# Side-chain swaps in a minibinder for a DUF2188 domain-containing protein

The target was a DUF2188 domain-containing protein.

Target sequence: MTQTWTVVRFPNGSWSYGGKPTDPDYENSEVFRIQAETSKAAIKAAQSKRAAAIAKAKRQAAKQPTAEQGE

Starting minibinder: SKLEKLLSKLSPEALAFFNELVDLIENSGPDESHSARKARILKIIKKMSPEVKKDILDFARANRNQKEAREEFGPALDILAMVAEEDAAAAQ

Predicted structure:
Amino acid sequence: MTQTWTVVRFPNGSWSYGGKPTDPDYENSEVFRIQAETSKAAIKAAQSKRAAAIAKAKRQAAKQPTAEQGE
Amino acid sequence: SKLEKLLSKLSPEALAFFNELVDLIENSGPDESHSARKARILKIIKKMSPEVKKDILDFARANRNQKEAREEFGPALDILAMVAEEDAAAAQ
């Protein structure tokens, strides 16, 4: 049965899950809302989503060279 | 299997508690926060003898980066490793 999970990546790089995305313990952390059947699947999906976001940001940075104004 | 080899390093009593901790984490639903789940884990750890506790916490710290262990019980290893670090600090 698919459920909605809060998945969190703490600043030290460790992962956890559960509760509300606004939990005070998740302050300063990356928070994801994932639909999955298990907590393990939710964590794996969040990790994949984060990896995809990093790759996209890398591609966007490659399109924005810094050579114009700053010489 | 590789998981069986890793788990064979635990005594039978420590393995029984480790399985209880893993079951607790796997049966934890989406509404239980990280902090609430950690508190339940700490209550189980307090029931352990000092020798069993040391075995489990040392196992978690030693294996937190093992590929097979990460895939199977990574979140459990992370919480237990945090407890091991806190306990080591508190012992002095």
């Amino acid at each position: 049965m698919t459920q909605t999970w809060t998945v969190v990546r703490f600043p030290n790089g460790s992962w956890s899950y559960g509760g509300k995305p606004t939990d005070p313990d998740y302050e300063n952390s990356e928070v994801f809302r994932i639909q999955a059947e298990t907590s393990k699947a939710a964590i794996k999906a969040a990790q994949s989503k984060r990896a995809a976001a990093i790759a996209k940001a890398k591609r966007q940075a490659a399109k924005q060279p810094t050579a114009e104004q700053g010489e | 299997s590789k998981l069986e080899k890793l788990l064979s390093k635990l005594s039978p009593e420590a393995l029984a508690f480790f399985n209880e901790l893993v079951d607790l984490i796997e049966n934890s639903g989406p509404d239980e926060s990280h902090s609430a789940r950690k508190a339940r884990i700490l209550k189980i750890i307090k029931k352990m003898s000092p020798e069993v506790k040391k075995d489990i916490l040392d196992f978690a710290r030693a294996n937190r980066n093992q590929k097979e262990a990460r895939e199977e019980f990574g979140p459990a290893l992370d919480i237990l490793a945090m407890v091991a670090e806190e306990d080591a600090a508190a012992a002095q």

All structures and effects came from computing and comparing predicted interfaces, and none was measured.

## Arg37 to Phe

Swapping binder Arg37, in helix 3, to Phe was predicted to destabilize the complex. In the starting design, which served as the parent, the arginine lay against target Tyr17 and hydrogen-bonded to that residue, its backbone and target Ser16. The model could not place the Phe design with confidence. A phenyl ring offers bulk but no hydrogen-bond donors, which may explain the loss.

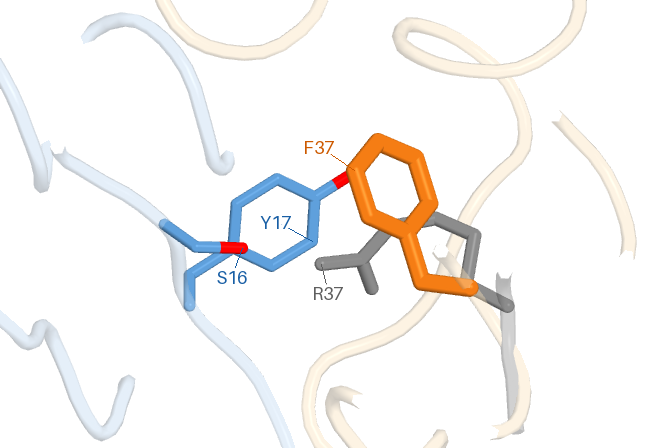
Binder Arg37 (gray) to Phe (orange), with target Ser16 and Tyr17 in blue. Dashes in these pictures mark polar contacts in a single prediction; the description keeps to bonds found in a majority of the models.

## Asp78 to Glu

Changing binder Asp78 to Glu in helix 6 was predicted to be harmless but no help, so the parent stayed. The aspartate only grazed target Ser14 and Trp15, whereas the glutamate rested against Ser14. The extra methylene gave the same charge a longer reach, but the closer contact apparently added little.

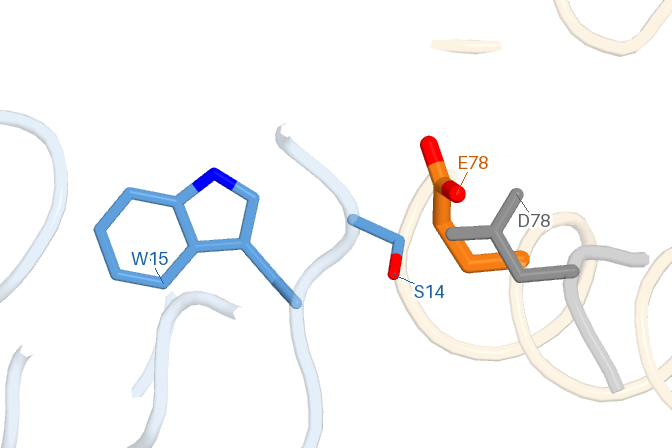
Binder Asp78 to Glu, beside target Ser14 and Trp15.

## His34 to Ile

With binder His34 swapped to Ile, the design was far less likely to bind, by the model. From helix 3, the histidine nestled against target Phe10, Ser16 and Tyr26, hydrogen-bonding to Ser16 through its ring and to Tyr26 through its backbone. No reliable binding arrangement emerged for the Ile design. A branched, nonpolar side chain probably suited neither the shape of this aromatic site nor its serine hydroxyl.

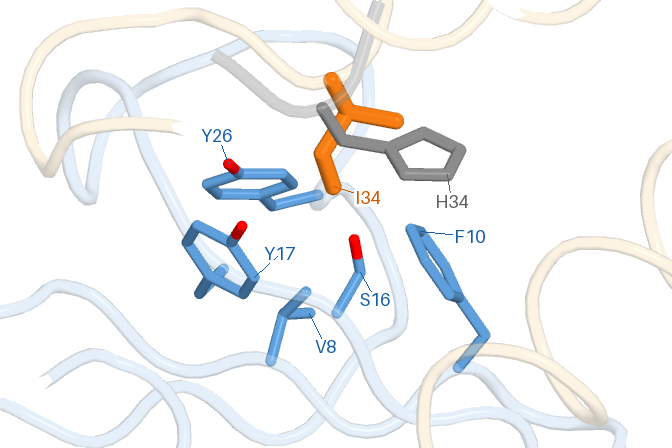
Binder His34 to Ile, among target Val8, Phe10, Ser16, Tyr17 and Tyr26.

## Leu42 to Gln

The swap of binder Leu42 to Gln was predicted to be helpful, and this design became the parent. Neither side chain at this helix 3 position kept up any contact with the target. Elsewhere, binder Arg64 gained a hydrogen bond to target Ser14, while binder Arg37 lost its bond to target Ser16. The polar glutamine may have altered how the helices settled, but the contacts did not clearly explain the gain.

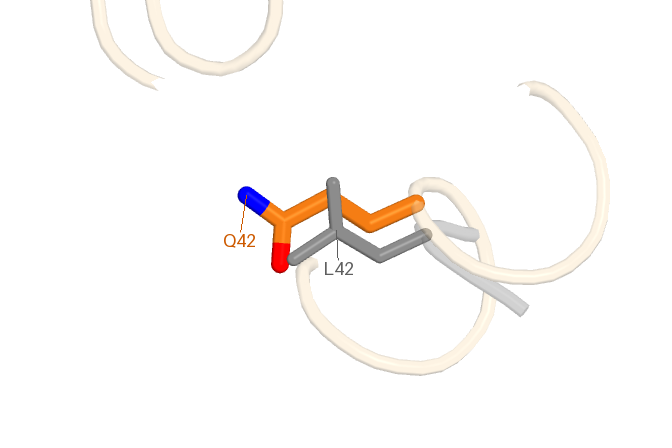
Binder Leu42 to Gln, with no target residue near enough to draw.

## Glu26 to Thr

Binder Glu26 to Thr, in helix 2, left the design about as likely to bind, by the model, and was not kept. The glutamate only brushed target Tyr17, Ser39 and Lys40. The threonine formed a hydrogen bond to Ser39, but through its backbone, so the new contact showed no particular need for a hydroxyl side chain.

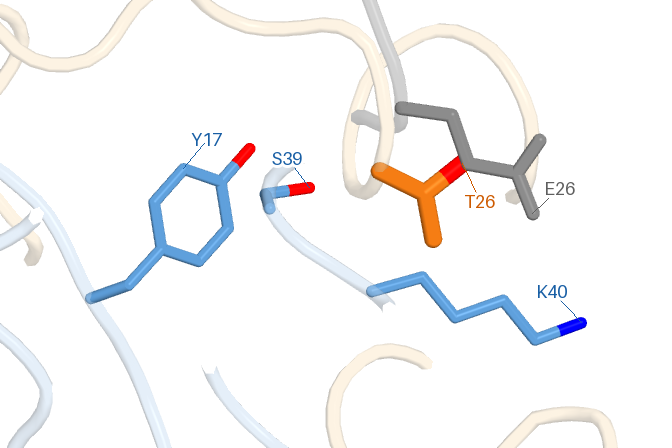
Binder Glu26 to Thr, near target Tyr17, Ser39 and Lys40.

## Glu68 to Val

Replacing binder Glu68 with Val was predicted to be neutral, and the parent was retained. This helix 5 position had no lasting contact with the target, whether charged or nonpolar. The backbone of binder Ser28 picked up a hydrogen bond to target Tyr17, with no evident benefit.

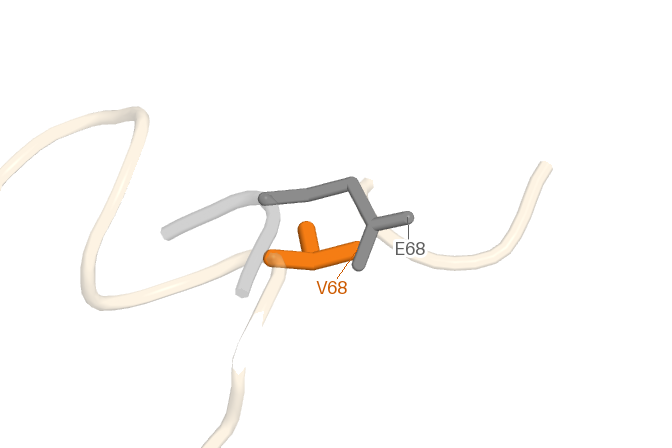
Binder Glu68 to Val, with the target too distant to appear.

## Glu32 to Trp

Binder Glu32 to Trp, in the loop before helix 3, was predicted to be harmful. The glutamate skimmed target Tyr17, Gly18 and Gly19, while the tryptophan made a main-chain hydrogen bond with the backbone of Gly19. That added bond did not account for the decline. Possibly the large indole was awkward to accommodate in this loop.

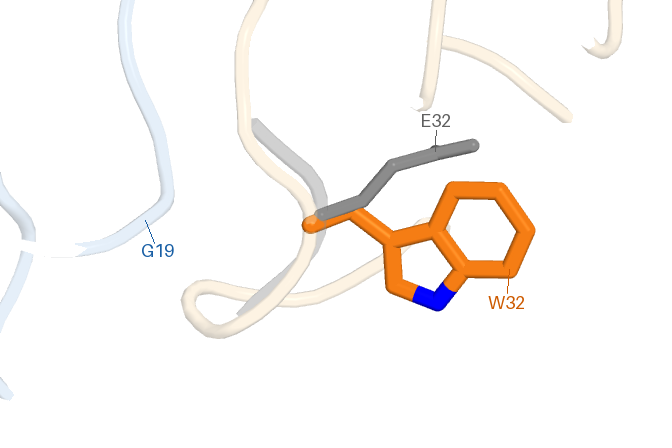
Binder Glu32 to Trp, next to target Gly19.

## Arg37 to Leu

Swapping binder Arg37 to Leu was predicted to destabilize the complex severely. In the parent, the arginine leaned on target Tyr17 and hydrogen-bonded to its side chain and backbone. With leucine, the binder's position on the target became uncertain. As with Phe, the likely reason was that a hydrocarbon could not replace the donors of the guanidinium group.

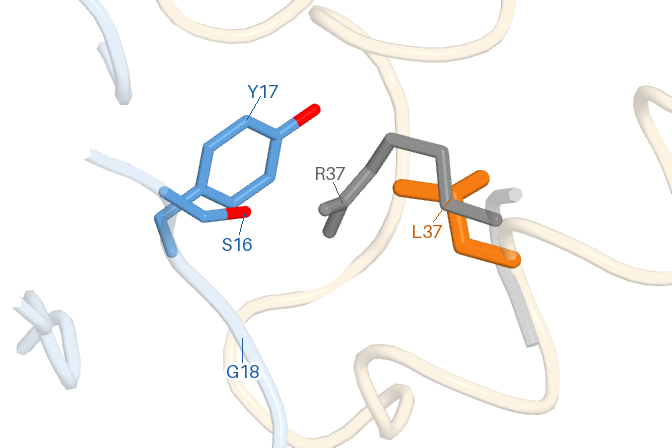
Binder Arg37 to Leu, facing target Ser16, Tyr17 and Gly18.

## Lys54 to Arg and Pro75 to Ala

Together, binder Lys54 to Arg and Pro75 to Ala were predicted to stabilize the complex, and both were carried forward. Position 54, in helix 4, had no consistent target contact before or after. In helix 6, the proline had touched target Ile43, and the alanine fitted against target Trp15 as well. Binder Ile79 came to rest on target Ser16, although binder Glu72 lost its salt bridge with target Lys40.

Removing the rigid proline ring may have let helix 6 sit more closely on this nonpolar patch. The swaps were not tested separately, however, so neither could be given the credit.

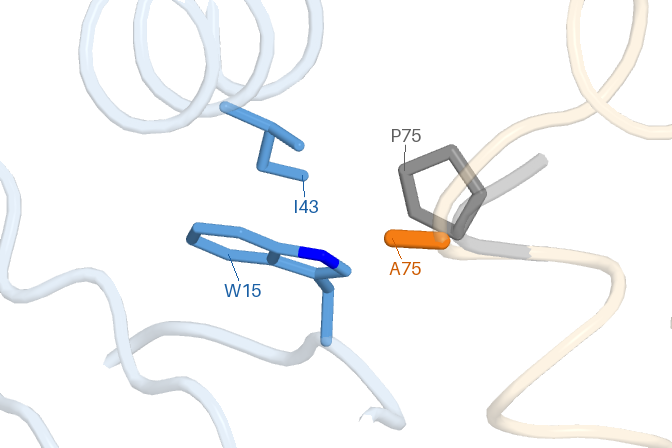
Binder Pro75 to Ala, with target Trp15 and Ile43.

## Glu26 to Lys

Reversing a charge with binder Glu26 to Lys made the design less likely to bind, by the model. In the new parent, the glutamate formed a salt bridge with target Lys40 and a backbone hydrogen bond to target Ser39. The lysine kept only a glancing contact with Ser39. Binder Ala75 and Ile79 also lost their packing against target Trp15 and Ser16, respectively. Repulsion from Lys40 may have shifted the binder enough to disturb helix 6.

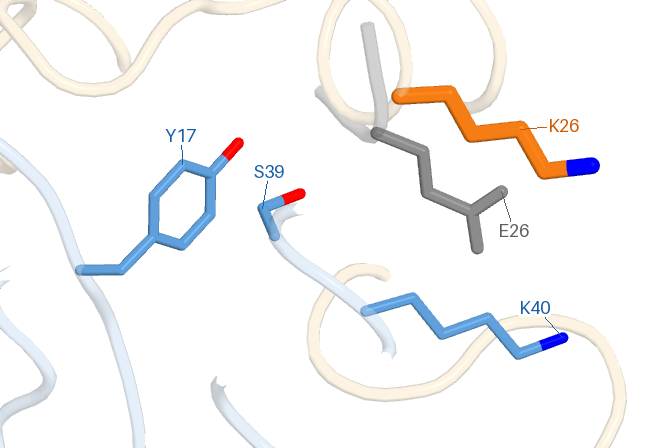
Binder Glu26 to Lys, near target Tyr17, Ser39 and Lys40.

## Arg37 to Ile

Binder Arg37 to Ile was predicted to be very harmful. This parent's arginine again hydrogen-bonded to target Ser16, in addition to its bonding and packing with target Tyr17. The Ile design yielded no trustworthy placement. Aromatic and aliphatic replacements had now fared poorly alike, suggesting that this target strand called for a long side chain with a polar tip.

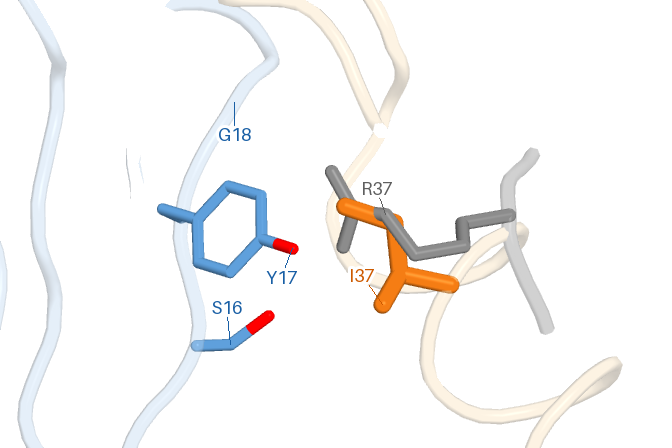
Binder Arg37 to Ile, facing target Ser16, Tyr17 and Gly18.

## Glu72 to Ala and Ala75 to Ser

The design combining binder Glu72 to Ala and Ala75 to Ser was less likely to bind than the parent, by the model. In helix 5, the backbone hydrogen bond from position 72 to target Lys40 gave way to a faint contact. The serine at 75 stayed against target Trp15 but lost target Ile43. The hold on the target helix carrying Lys40 and Ile43 seemed to loosen, though this design alone could not show which swap was responsible.

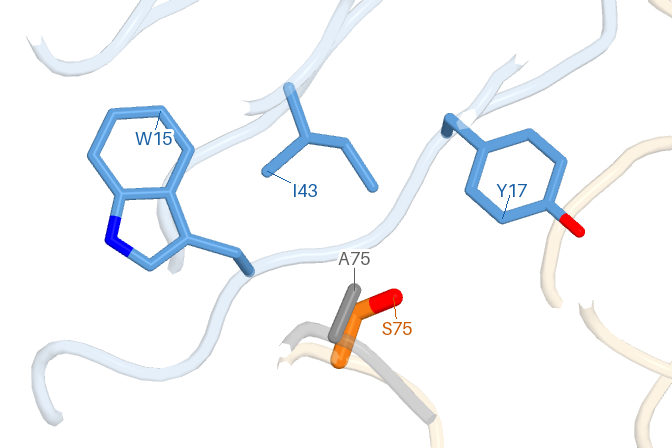
Binder Ala75 to Ser, with target Trp15, Tyr17 and Ile43.

## His34 to Tyr

Exchanging binder His34 for Tyr was predicted to destabilize the complex. The larger ring still lay against target Phe10, Ser16 and Tyr26 and also reached target Asp25, but the hydrogen bonds to Ser16 and Tyr26 were gone. So were those from binder Ser35 to Asp25 and from the backbone of binder Glu26 to target Ser39. Broader packing and a new main-chain bond between binder Glu32 and target Gly19 apparently did not compensate.

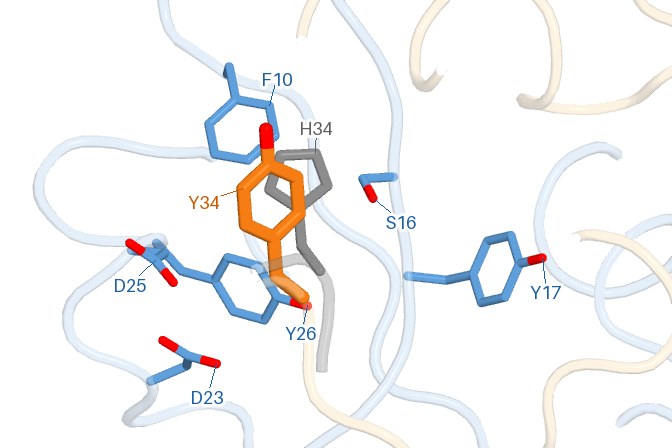
Binder His34 to Tyr, among target Phe10, Ser16, Tyr17, Asp23, Asp25 and Tyr26.

## His34 to Phe

Binder His34 to Phe was also predicted to be harmful. Phenylalanine touched the same target residues as tyrosine and likewise lacked histidine's hydrogen bonds. Binder Glu32 gained the main-chain bond with target Gly19, and target Lys40 switched its salt bridge from binder Glu26 to Glu72. Binder Ile25 and Ala75 lost their packing with target Tyr17 and Trp15, respectively.

Both aromatic swaps cost less than Ile had in an earlier parent. A flat ring therefore seemed to meet part of the site's needs, with histidine's compact size and hydrogen bonding supplying the rest.

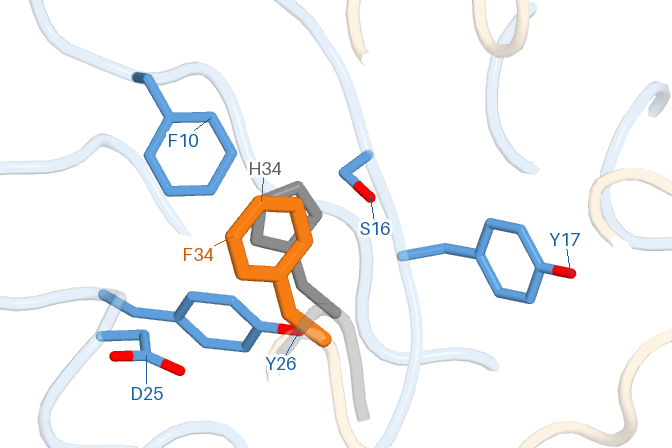
Binder His34 to Phe, among target Phe10, Ser16, Tyr17, Asp25 and Tyr26.

## Ala75 to Ser

On its own, binder Ala75 to Ser was predicted to be harmless, though the parent kept alanine. The similarly small serine stayed against target Trp15 and Ile43, and binder Ile79 gained contact with target Tyr17. This pointed to Glu72 to Ala, alone or in combination, as the source of the earlier pair's decline.

Binder Glu26 lost its bonds to target Ser39 and Lys40 at no net cost. The trouble with lysine at 26 may thus have been its positive charge more than the missing salt bridge.

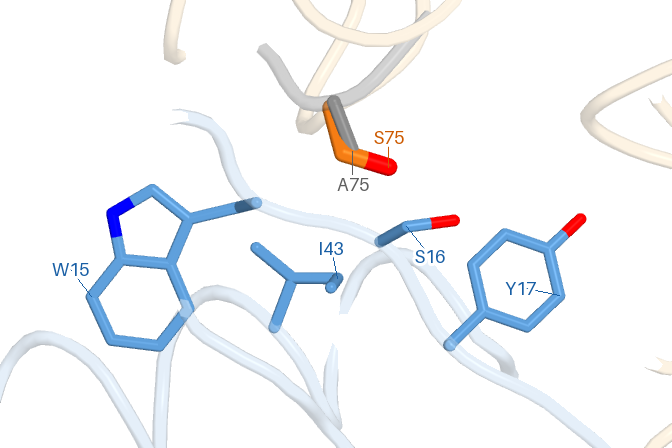
Binder Ala75 to Ser, with target Trp15, Ser16, Tyr17 and Ile43.

## Ile25 to Leu

After the swap of binder Ile25 to Leu in helix 2, binding was less likely, by the model. The isoleucine pressed against target Tyr17 and hydrogen-bonded to it through the backbone, whereas the leucine hardly reached it. Binder Glu26 lost its bonds to target Ser39 and Lys40, and binder Glu72 its backbone bond to Lys40. Since these side chains are isomers, the fit probably depended on isoleucine branching closer to the backbone.

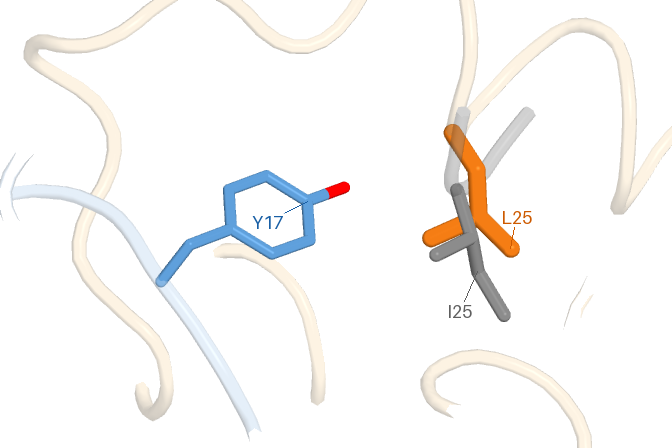
Binder Ile25 to Leu, beside target Tyr17.

## Glu72 to Tyr

Binder Glu72 to Tyr was predicted neither to stabilize nor to destabilize the complex appreciably, and it was not adopted. Tyrosine preserved the backbone hydrogen bond to target Lys40. A negative charge thus appeared dispensable here, and a larger side chain may have supported that backbone contact better than alanine did.

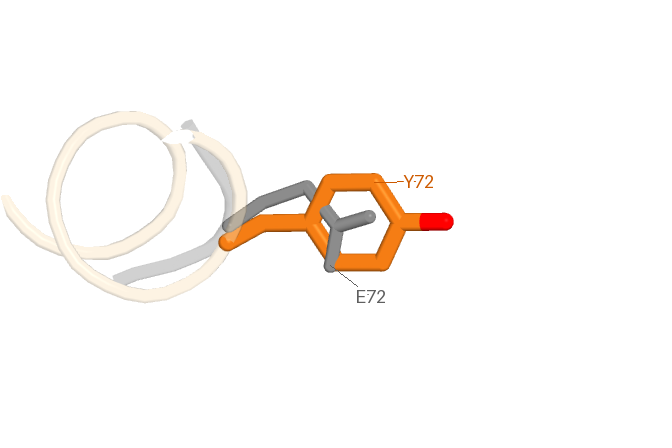
Binder Glu72 to Tyr, with no target residue within drawing range.

## Ala84 to Phe

With binder Ala84 swapped to Phe, the design was far more likely to bind, by the model, and it replaced the parent. Neither residue at this helix 6 position engaged the target steadily. Elsewhere, binder Glu71 gained a salt bridge with target Lys44 and binder Ile79 settled against target Tyr17, while binder Glu26 lost its backbone bond to target Ser39. The ring may have improved the binder's internal packing and repositioned helices 5 and 6, but the contacts did not establish a cause.

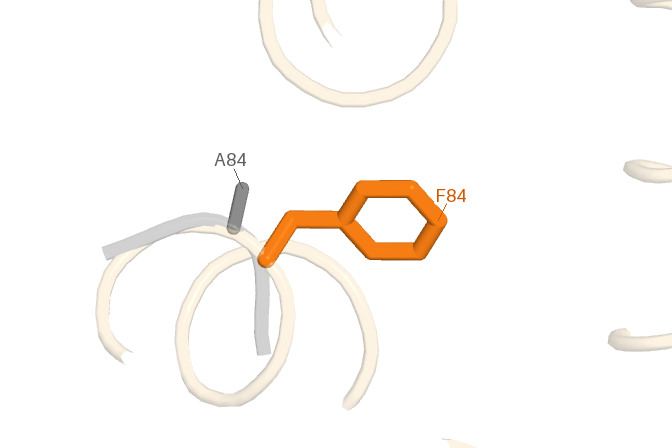
Binder Ala84 to Phe, with no target residue close enough to show.

## The final design and what the target favored

The best design carried Leu42 to Gln, Lys54 to Arg, Pro75 to Ala and Ala84 to Phe. By the model, it was far more likely to bind than the start, and its interface was predicted with confidence.

Final minibinder: SKLEKLLSKLSPEALAFFNELVDLIENSGPDESHSARKARIQKIIKKMSPEVKRDILDFARANRNQKEAREEFGAALDILAMVFEEDAAAAQ

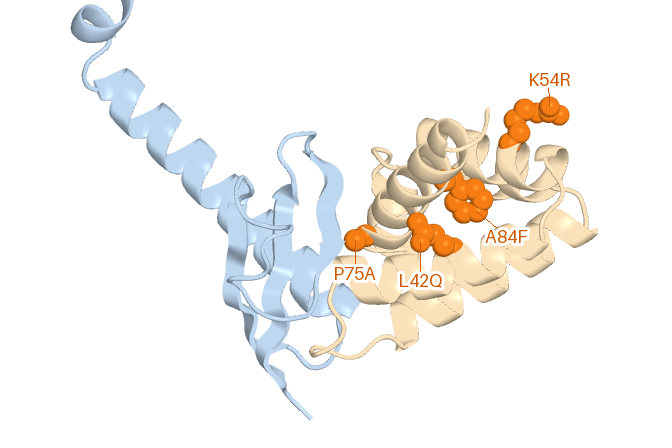
The final complex, with the target in pale blue, the binder in pale orange and the side chains that differ from the start as orange spheres.

The predictions favored a binder anchored around target Ser16 and Tyr17. That meant a long hydrogen-bond donor at binder Arg37, a compact polar ring at His34 and a beta-branched hydrophobe at Ile25. Every replacement tried at these positions was predicted to be harmful. Binder Pro30, against target Gln3 and Trp5, and binder Ser35, bonded to target Asp25, extended this core but were never varied.

Along binder helix 6, a small residue at 75, Ala or Ser, suited target Trp15 and Ile43. Binder position 78 accepted either acid, and the nonpolar Ile79 and Met82 covered the target's strands. Binder Glu26 and Glu71 paired with target Lys40 and Lys44, although Thr was tolerated at 26 in an earlier parent. Binder position 72 worked through its backbone with either Glu or Tyr.

The predictions argued against Lys at binder position 26, Trp at 32 and probably Ala at 72. They favored keeping the anchoring side chains intact while adjusting positions away from the target, as with Gln42 and Phe84, and avoiding any trade of the hydrogen bonds of His34 or Arg37 for nonpolar bulk.